# Shaping a minibinder for a mycobacterial GIY-YIG protein

The target is a GIY-YIG nuclease family protein from Mycobacteroides abscessus.

Target sequence, possibly a single domain: MSSKGEKRLRSLINQSLRYHTLDDFPGFCYFALLPDGCIKIGYSNTEPLVKSRMKSLSRQYSAPVIPLAVIKGGFVAEAYMHQRFEEYRLPGDGERFTYSAEMAEYIASVQ

Starting minibinder: LNKGLTKKEKDKETEKIVEEFLEELSKKIGDGQDKLILRIARNMLKALLQNGDIEMVIKVLGEEAKEAKKNGDPVRFFHTKIKLDFLKSQ

Computed backbone of the complex, before any changes:
């Protein structure tokens, strides 16, 4: 239930976004399987940088880090995915999440 | 935000809020991000604050962010949520 003023504000939001999709925003968001079984959700400006990031992480962990999914939209996509899976976020400063069934289903859907 | 202010004072306060928002957003997204994010973010927040008081803008942004998350709309979610979080932190 919206007032006339609220409907006007929604119209302005719609106008600002009318012709934009996730593909308009450069970069990639990745879901990387870490050696401990957790998922890192991160972003990179280019696809080659995603591969470089996986190699760097694999070196840091001294074990393979496997990219399970890579989607377009960079920082915008990453921000959404962090919020979508926020209840699975692990404590600390990292971008690490429990590998939930919900996340596995999403990853399978975008492969 | 606009109680007791002239139109000129209202416009100045809006520009101040928008500039503070862009400064904070630039820090979060870092250098090398597409200028499109910043352009959309600036224009949307300015339009909202010019057309509603801050309490109504916060309400509408919150409702839109919730709906965008529910509907799987990343672009709408990002642009509504980031502004909502900023305004509530003021």
């Amino acid at each position: 239930m919206s007032s006339k003023g609220e409907k006007r504000l929604r119209s302005l939001i719609n106008q600002s976004l009318r012709y934009h999709t996730l593909d308009d925003f450069p970069g990639f968001c990745y879901f990387a399987l870490l050696p401990d079984g957790c998922i890192k959700i991160g972003y990179s400006n280019t696809e080659p940088l995603v591969k470089s990031r996986m190699k760097s992480l694999s070196r840091q962990y001294s074990a393979p880090v496997i990219p399970l999914a890579v989607i377009k939209g960079g920082f915008v996509a990453e921000a959404y995915m962090h919020q979508r899976f926020e209840e699975y976020r692990l404590p600390g400063d990292g971008e690490r999440f429990t590998y939930s069934a919900e996340m596995a289903e999403y990853i399978a859907s975008v492969q | 935000l606009n109680k007791g202010l002239t139109k000129k004072e209202k416009d100045k306060e809006t520009e101040k809020i928008v500039e503070e928002f862009l400064e904070e957003l630039s820090k979060k997204i870092g250098d090398g991000q597409d200028k499109l994010i910043l352009r959309i973010a600036r224009n949307m927040l300015k339009a909202l604050l010019q057309n509603g008081d801050i309490e109504m803008v916060i309400k509408v942004l919150g409702e839109e962010a919730k709906e965008a998350k529910k509907n799987g709309d990343p672009v709408r979610f990002f642009h509504t949520k980031i502004k909502l979080d900023f305004l509530k932190s003021q």

All structures and binding effects described here are computed predictions, and none was measured in an experiment.

## 1. K28A

K28A, in the binder's first helix, is computed to be neutral. The lysine only grazes target F75, as does the alanine, so the long side chain seems to add little. Elsewhere, binder N51 loses its packing against target R8. The starting design remains the incumbent, the best design so far, on which the next candidate is built.

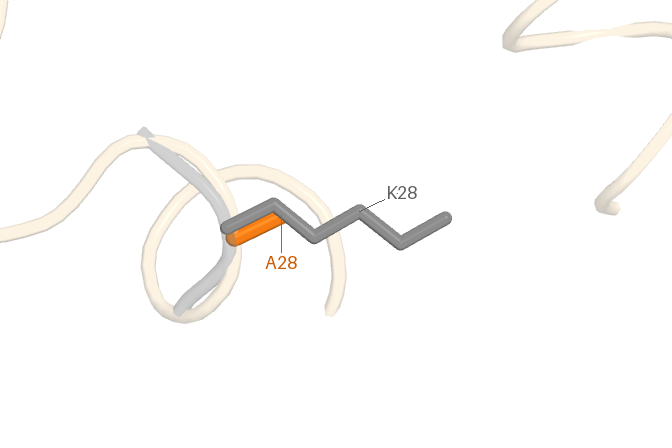
K28A in the close-up colours (old side chain gray, new orange, target residues blue), with no target residue near enough to draw. Throughout, dashed lines are the polar contacts of just the one model drawn; the text goes by what most predictions agree on, which may be fewer bonds.

## 2. M56R

M56R brings a large predicted loss and is dropped. In binder helix 3, methionine lies against G5, E6 and L9 of the target's first helix. The arginine candidate cannot be placed with confidence, so its contacts are unknown. A positive charge may be unwelcome beside this stretch of the target, which is rich in lysine and arginine despite the acidic E6.

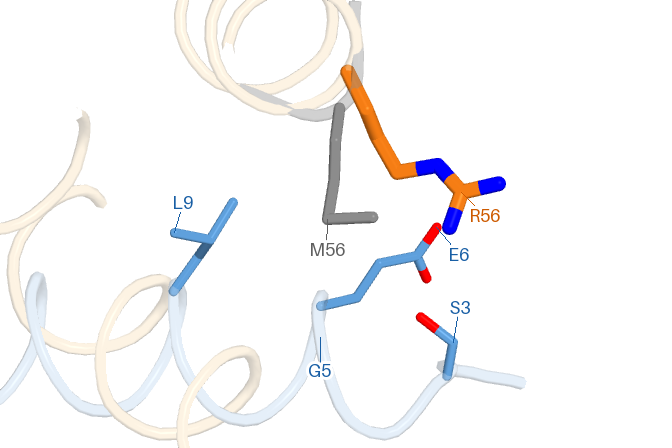
M56R overlaid on the incumbent's pose, with target S3, G5, E6 and L9.

## 3. I40N and V60Y

Together, I40N and V60Y are computed to be strongly unfavorable, and neither is kept. Binder I40, in helix 2, rests on target H20 and F25, while binder V60, in helix 3, meets target E6, L9 and R10. No reliable pose emerges. Asparagine may be too polar for those rings, or tyrosine too bulky for the valine's space, but the pair cannot tell us which.

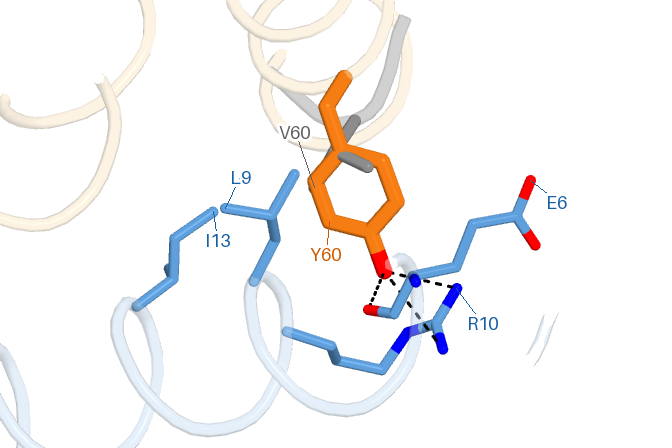
V60Y beside target E6, L9, R10 and I13.

## 4. K81N

Predicted binding is essentially unchanged by K81N, and the incumbent stays. This lysine in binder helix 4 only brushes target Q83, and the shorter asparagine makes no consistent contact. There was apparently little to lose.

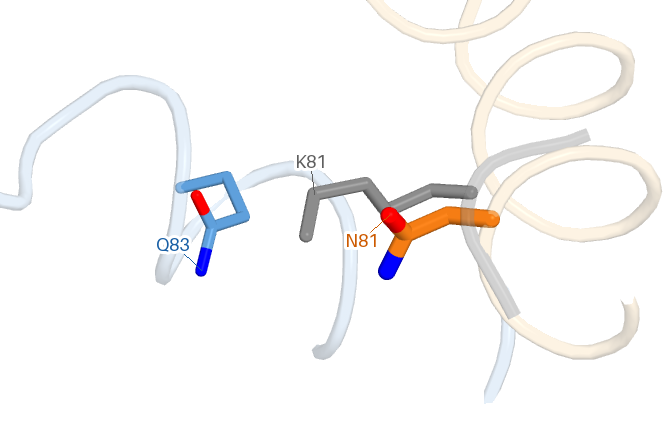
K81N with target Q83.

## 5. V60I

V60I yields neither a predicted gain nor a loss and is not adopted. Isoleucine covers target E6, L9 and R10 just as valine does, so an extra carbon seems to fit without helping. Nearby, binder K59 stops packing on target E6, and binder E63 no longer sits close to that same negative charge.

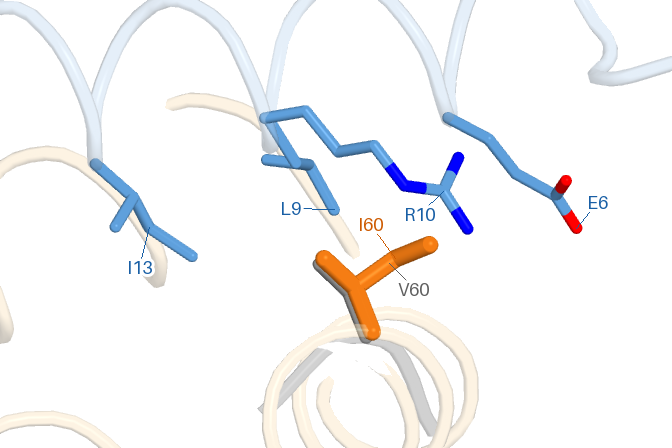
V60I among target E6, L9, R10 and I13.

## 6. G72W

G72W is computed to be highly unfavorable and is discarded. The glycine, in the loop before binder helix 4, makes only glancing contact with target Y80, and the tryptophan candidate has no trustworthy pose. Glycine takes little room and allows backbone angles that other residues resist. Either property could matter here.

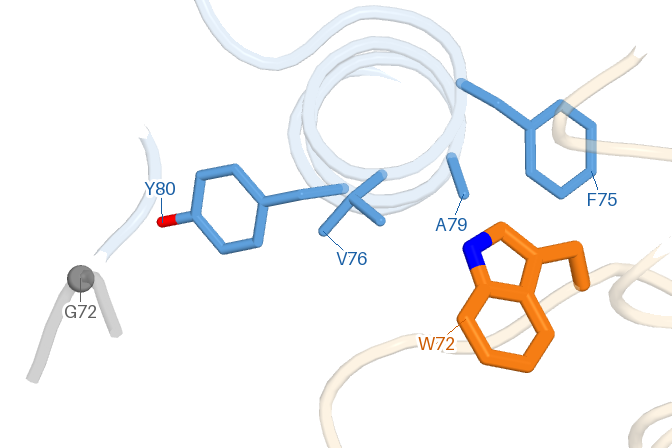
G72W superimposed on the incumbent's pose, with target F75, V76, A79 and Y80.

## 7. D34S

For D34S the computed effect is negligible, so aspartate stays. Both side chains, at the start of binder helix 2, touch target P26. Proline offers no charge to pair with, which may be why a small uncharged residue serves equally well.

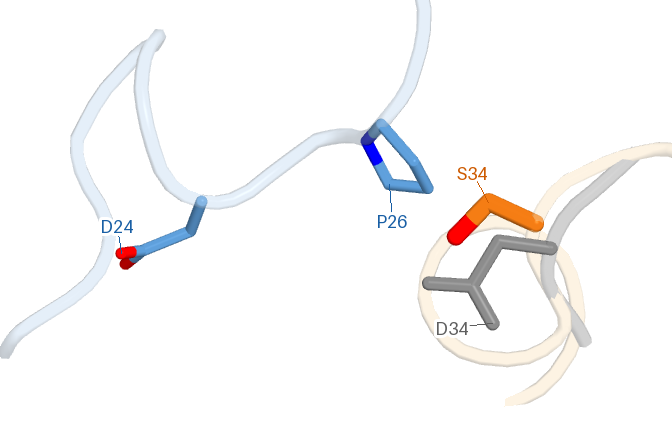
D34S near target D24 and P26.

## 8. M56K

A large predicted loss follows from M56K, which is set aside. As with arginine, no dependable pose replaces the one in which binder M56 packs on target G5, E6 and L9. Two different basic residues now give the same result, strengthening the suspicion that positive charge is the problem.

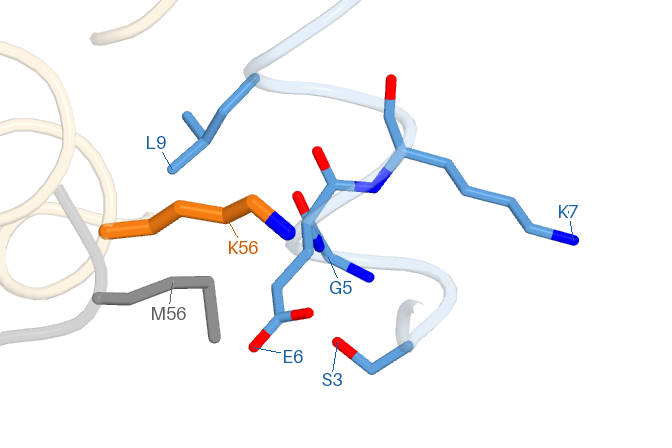
M56K laid onto the incumbent's pose, with target S3, G5, E6, K7 and L9.

## 9. E63A

E63A comes out neutral in the prediction and is not carried forward. In binder helix 3, the glutamate forms a salt bridge with target R10 but also lies near the like charge of target E6. Alanine removes both interactions and scarcely reaches R10. The attraction and repulsion may have roughly cancelled.

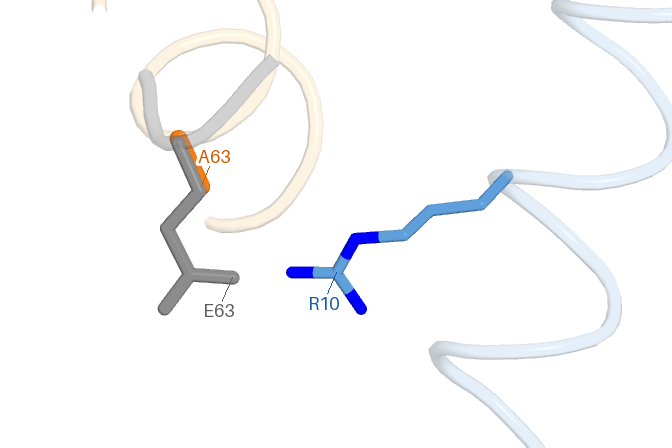
E63A with target R10.

## 10. V75I and F77Y

The combination of V75I and F77Y, both in binder helix 4, is computed to be unfavorable. Isoleucine keeps the valine's contacts with target T21, L22 and F25 and adds H20. Tyrosine retains the phenylalanine's packing on target Q83 and hydrogen bonds to it, but leaves target Y80. The lost aromatic contact could outweigh the additions, though neither mutation is tested alone. The incumbent stands.

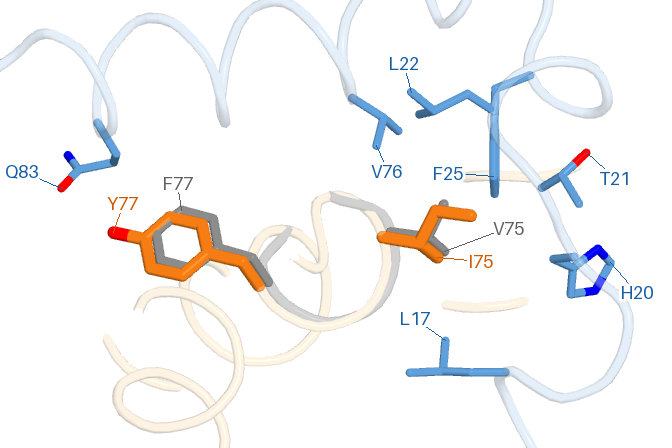
V75I and F77Y with target L17, H20, T21, L22, F25, V76 and Q83.

## 11. G72K

With G72K, the predicted loss is large, and glycine is retained. The loop's light touch on target Y80 gives way to an uncertain placement of the binder. Lysine and tryptophan differ greatly in chemistry yet fare alike, suggesting that this loop depends on glycine's small size or backbone freedom.

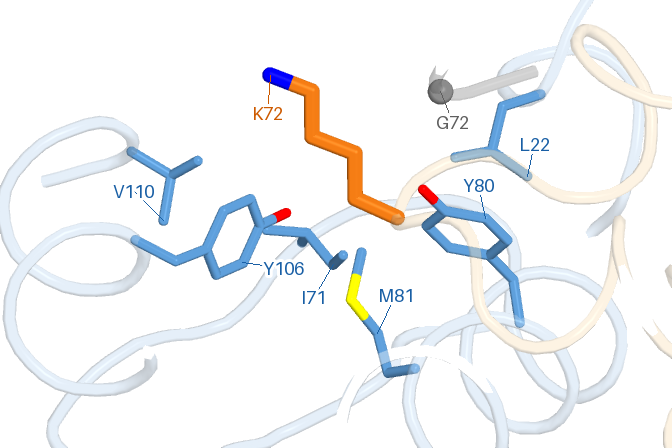
G72K overlaid on the incumbent's pose, with target L22, I71, Y80, M81, Y106 and V110.

## 12. M44V and K81I

Pairing M44V with K81I is computed to be very unfavorable, and both are dropped. Binder M44 reaches from helix 2 across target I13, S16 and L17, whereas binder K81 hardly meets target Q83. The candidate has no reliable pose. Valine may be too short to cover the methionine's patch, but the tolerance of asparagine at binder position 81 does not clear isoleucine of a share in the result.

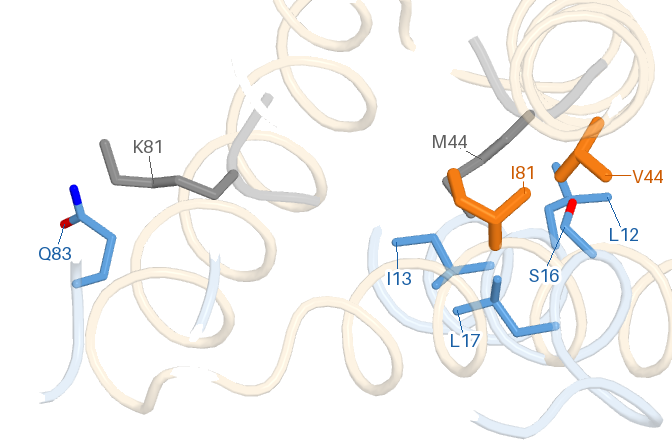
M44V and K81I superimposed on the incumbent's pose, with target L12, I13, S16, L17 and Q83.

## 13. K59R and V75W

K59R with V75W gives a predicted loss, leaving the incumbent in place. In binder helix 3, arginine preserves the lysine's salt bridge to target E6 but not its packing. Tryptophan keeps target T21 and F25, gives up L22, reaches L17, H20 and V76, and hydrogen bonds to the H20 backbone.

Meanwhile, binder I40 loses target F25 and binder N51 loses target R8. The large ring may gain its contacts at a neighbour's expense, although its effect cannot be separated from the arginine's.

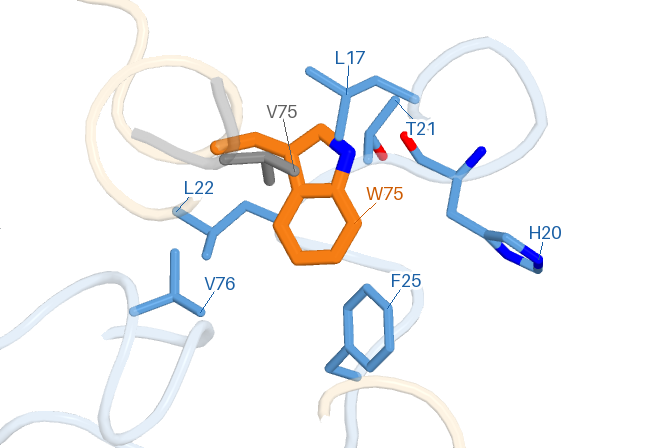
V75W among target L17, H20, T21, L22, F25 and V76.

## 14. Q33F and M44E

The candidate carrying Q33F and M44E shows a large predicted loss and is rejected. In a binder loop, phenylalanine reaches target F75 where glutamine had no stable partner. Glutamate packs on and hydrogen bonds to target S16, but abandons the methionine's hydrophobic partners, I13 and L17.

Binder V75 picks up target H20, yet helix 2 loosens: binder L36 and I40 lose target F25, and binder I37 loses target V76. A charge on a greasy patch is a plausible cause, though Q33F could also disturb the helix.

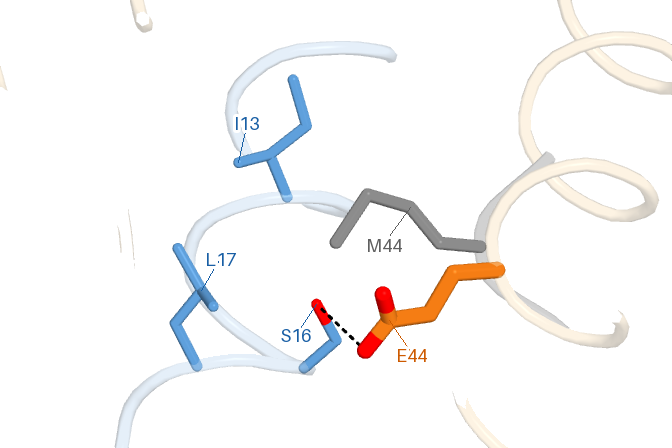
M44E facing target I13, S16 and L17.

## 15. F77D

On its own, F77D is computed to be unfavorable and is not kept. The phenylalanine spans target Y80 and Q83, while aspartate touches only Y80. Binder K81 now packs on target Q83, and binder T80 loses target I13. A short, charged side chain is probably a poor substitute for a broad ring on this target helix.

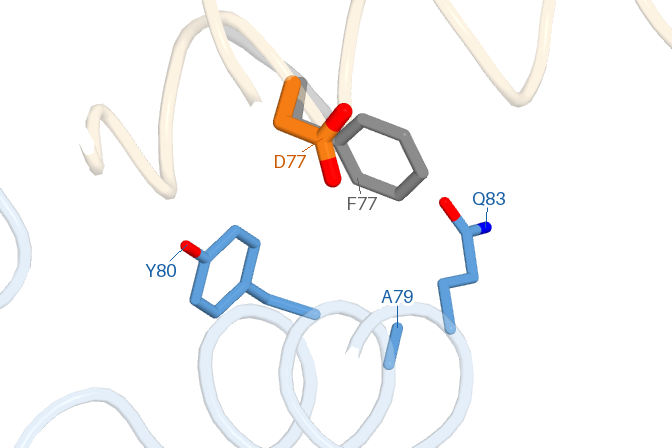
F77D beside target A79, Y80 and Q83.

## 16. I29V

I29V produces a predicted gain and becomes the incumbent. From binder helix 1, valine packs against target F75 just as isoleucine does. The side chain is a carbon smaller, but the contacts do not explain the improvement.

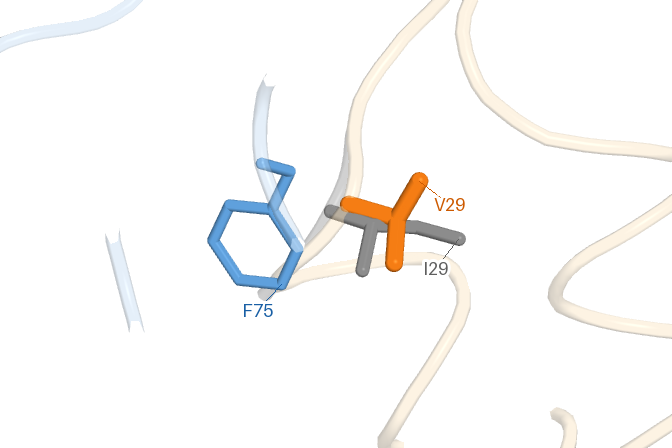
I29V with target F75.

## 17. H79F

Added to I29V, H79F is computed to be favorable and is carried forward. The histidine in binder helix 4 touches target L17. Phenylalanine holds that contact and also reaches target F25. A slightly larger, wholly nonpolar ring likely suits these hydrophobic partners better, with no ring nitrogens needing hydrogen bonds.

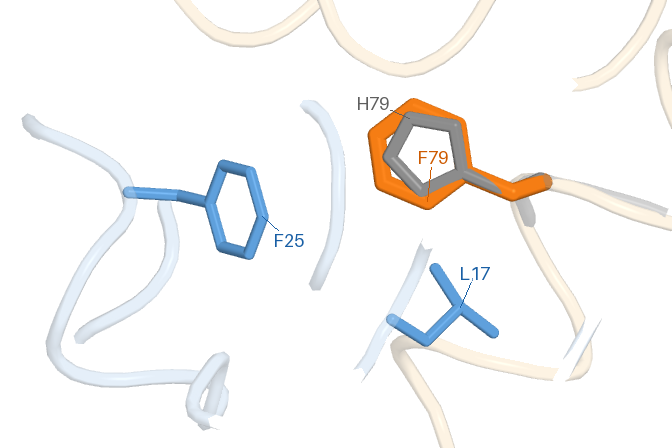
H79F with target L17 and F25.

## 18. M56E

M56E makes no appreciable predicted difference, so the incumbent keeps methionine. Glutamate gives up the packing on target G5 and E6 and only skims L9. That packing therefore seems dispensable. Although arginine and lysine were tried on the starting design, the contrast with them points to the sign of the charge as what matters.

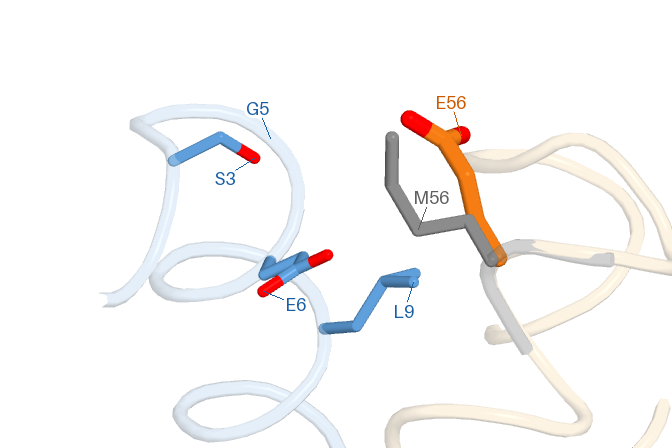
M56E near target S3, G5, E6 and L9.

## 19. K69L and F77W

K69L and F77W together deliver a predicted gain, and both join the incumbent. In binder helix 3, leucine trades the lysine's hydrogen bond to the target Q83 backbone for packing on target Y80, Q83 and R84. Tryptophan keeps the phenylalanine's contacts with target Y80 and Q83 and extends to A79. Broader nonpolar coverage of this target helix may explain the gain, but neither mutation can be credited alone.

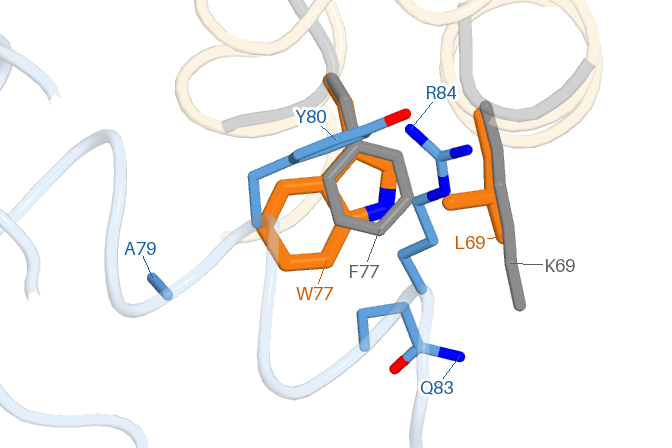
K69L and F77W against target A79, Y80, Q83 and R84.

## The resulting design

The best design overall carries I29V, K69L, F77W and H79F. It is computed to be much more favorable than the starting design, and its interface is modelled with confidence.

Final sequence: LNKGLTKKEKDKETEKIVEEFLEELSKKVGDGQDKLILRIARNMLKALLQNGDIEMVIKVLGEEAKEALKNGDPVRWFFTKIKLDFLKSQ

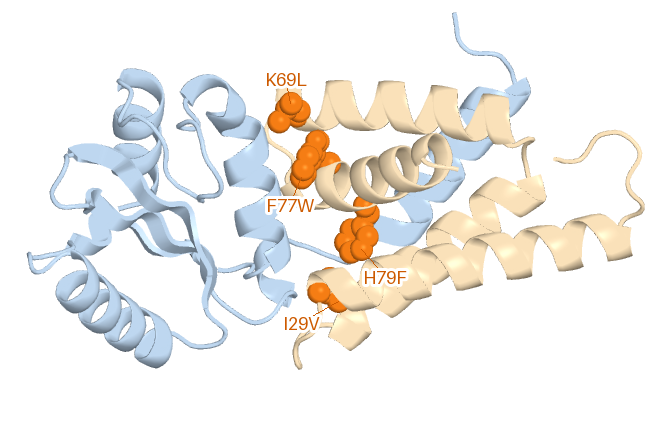
The whole final complex, with the target pale blue, the binder pale orange and the side chains that differ from the start as orange spheres.

## What this target wants from a binder

The predictions favor nonpolar coverage of the target's hydrophobic surface. Binder L36, I37, I40, M44 and L48 together cover target L9, I13, L17, F25 and V76, while binder V75 and F78 pack around target L22, F25 and F75. Phenylalanine is preferred to histidine at binder position 79, facing target L17 and F25, and valine to isoleucine at binder position 29, facing target F75. Against the target helix bearing Y80 and Q83, binder L69 and W77 are favored as a pair.

Polar contacts remain, including binder R76 with target N14 and binder K59 with target E6, but no candidate whose mutation added a hydrogen bond improves predicted binding. Binder positions 28, 34, 63 and 81 each tolerate a smaller, uncharged residue, and position 60 accepts valine or isoleucine.

Within the binder, the predictions favor keeping glycine at 72 and avoiding positive charge at 56 and aspartate at 77. More tentatively, because these mutations came only in pairs, they argue against a polar residue at 40, a short or charged one at 44, and extra bulk at 75 or a large ring at 60.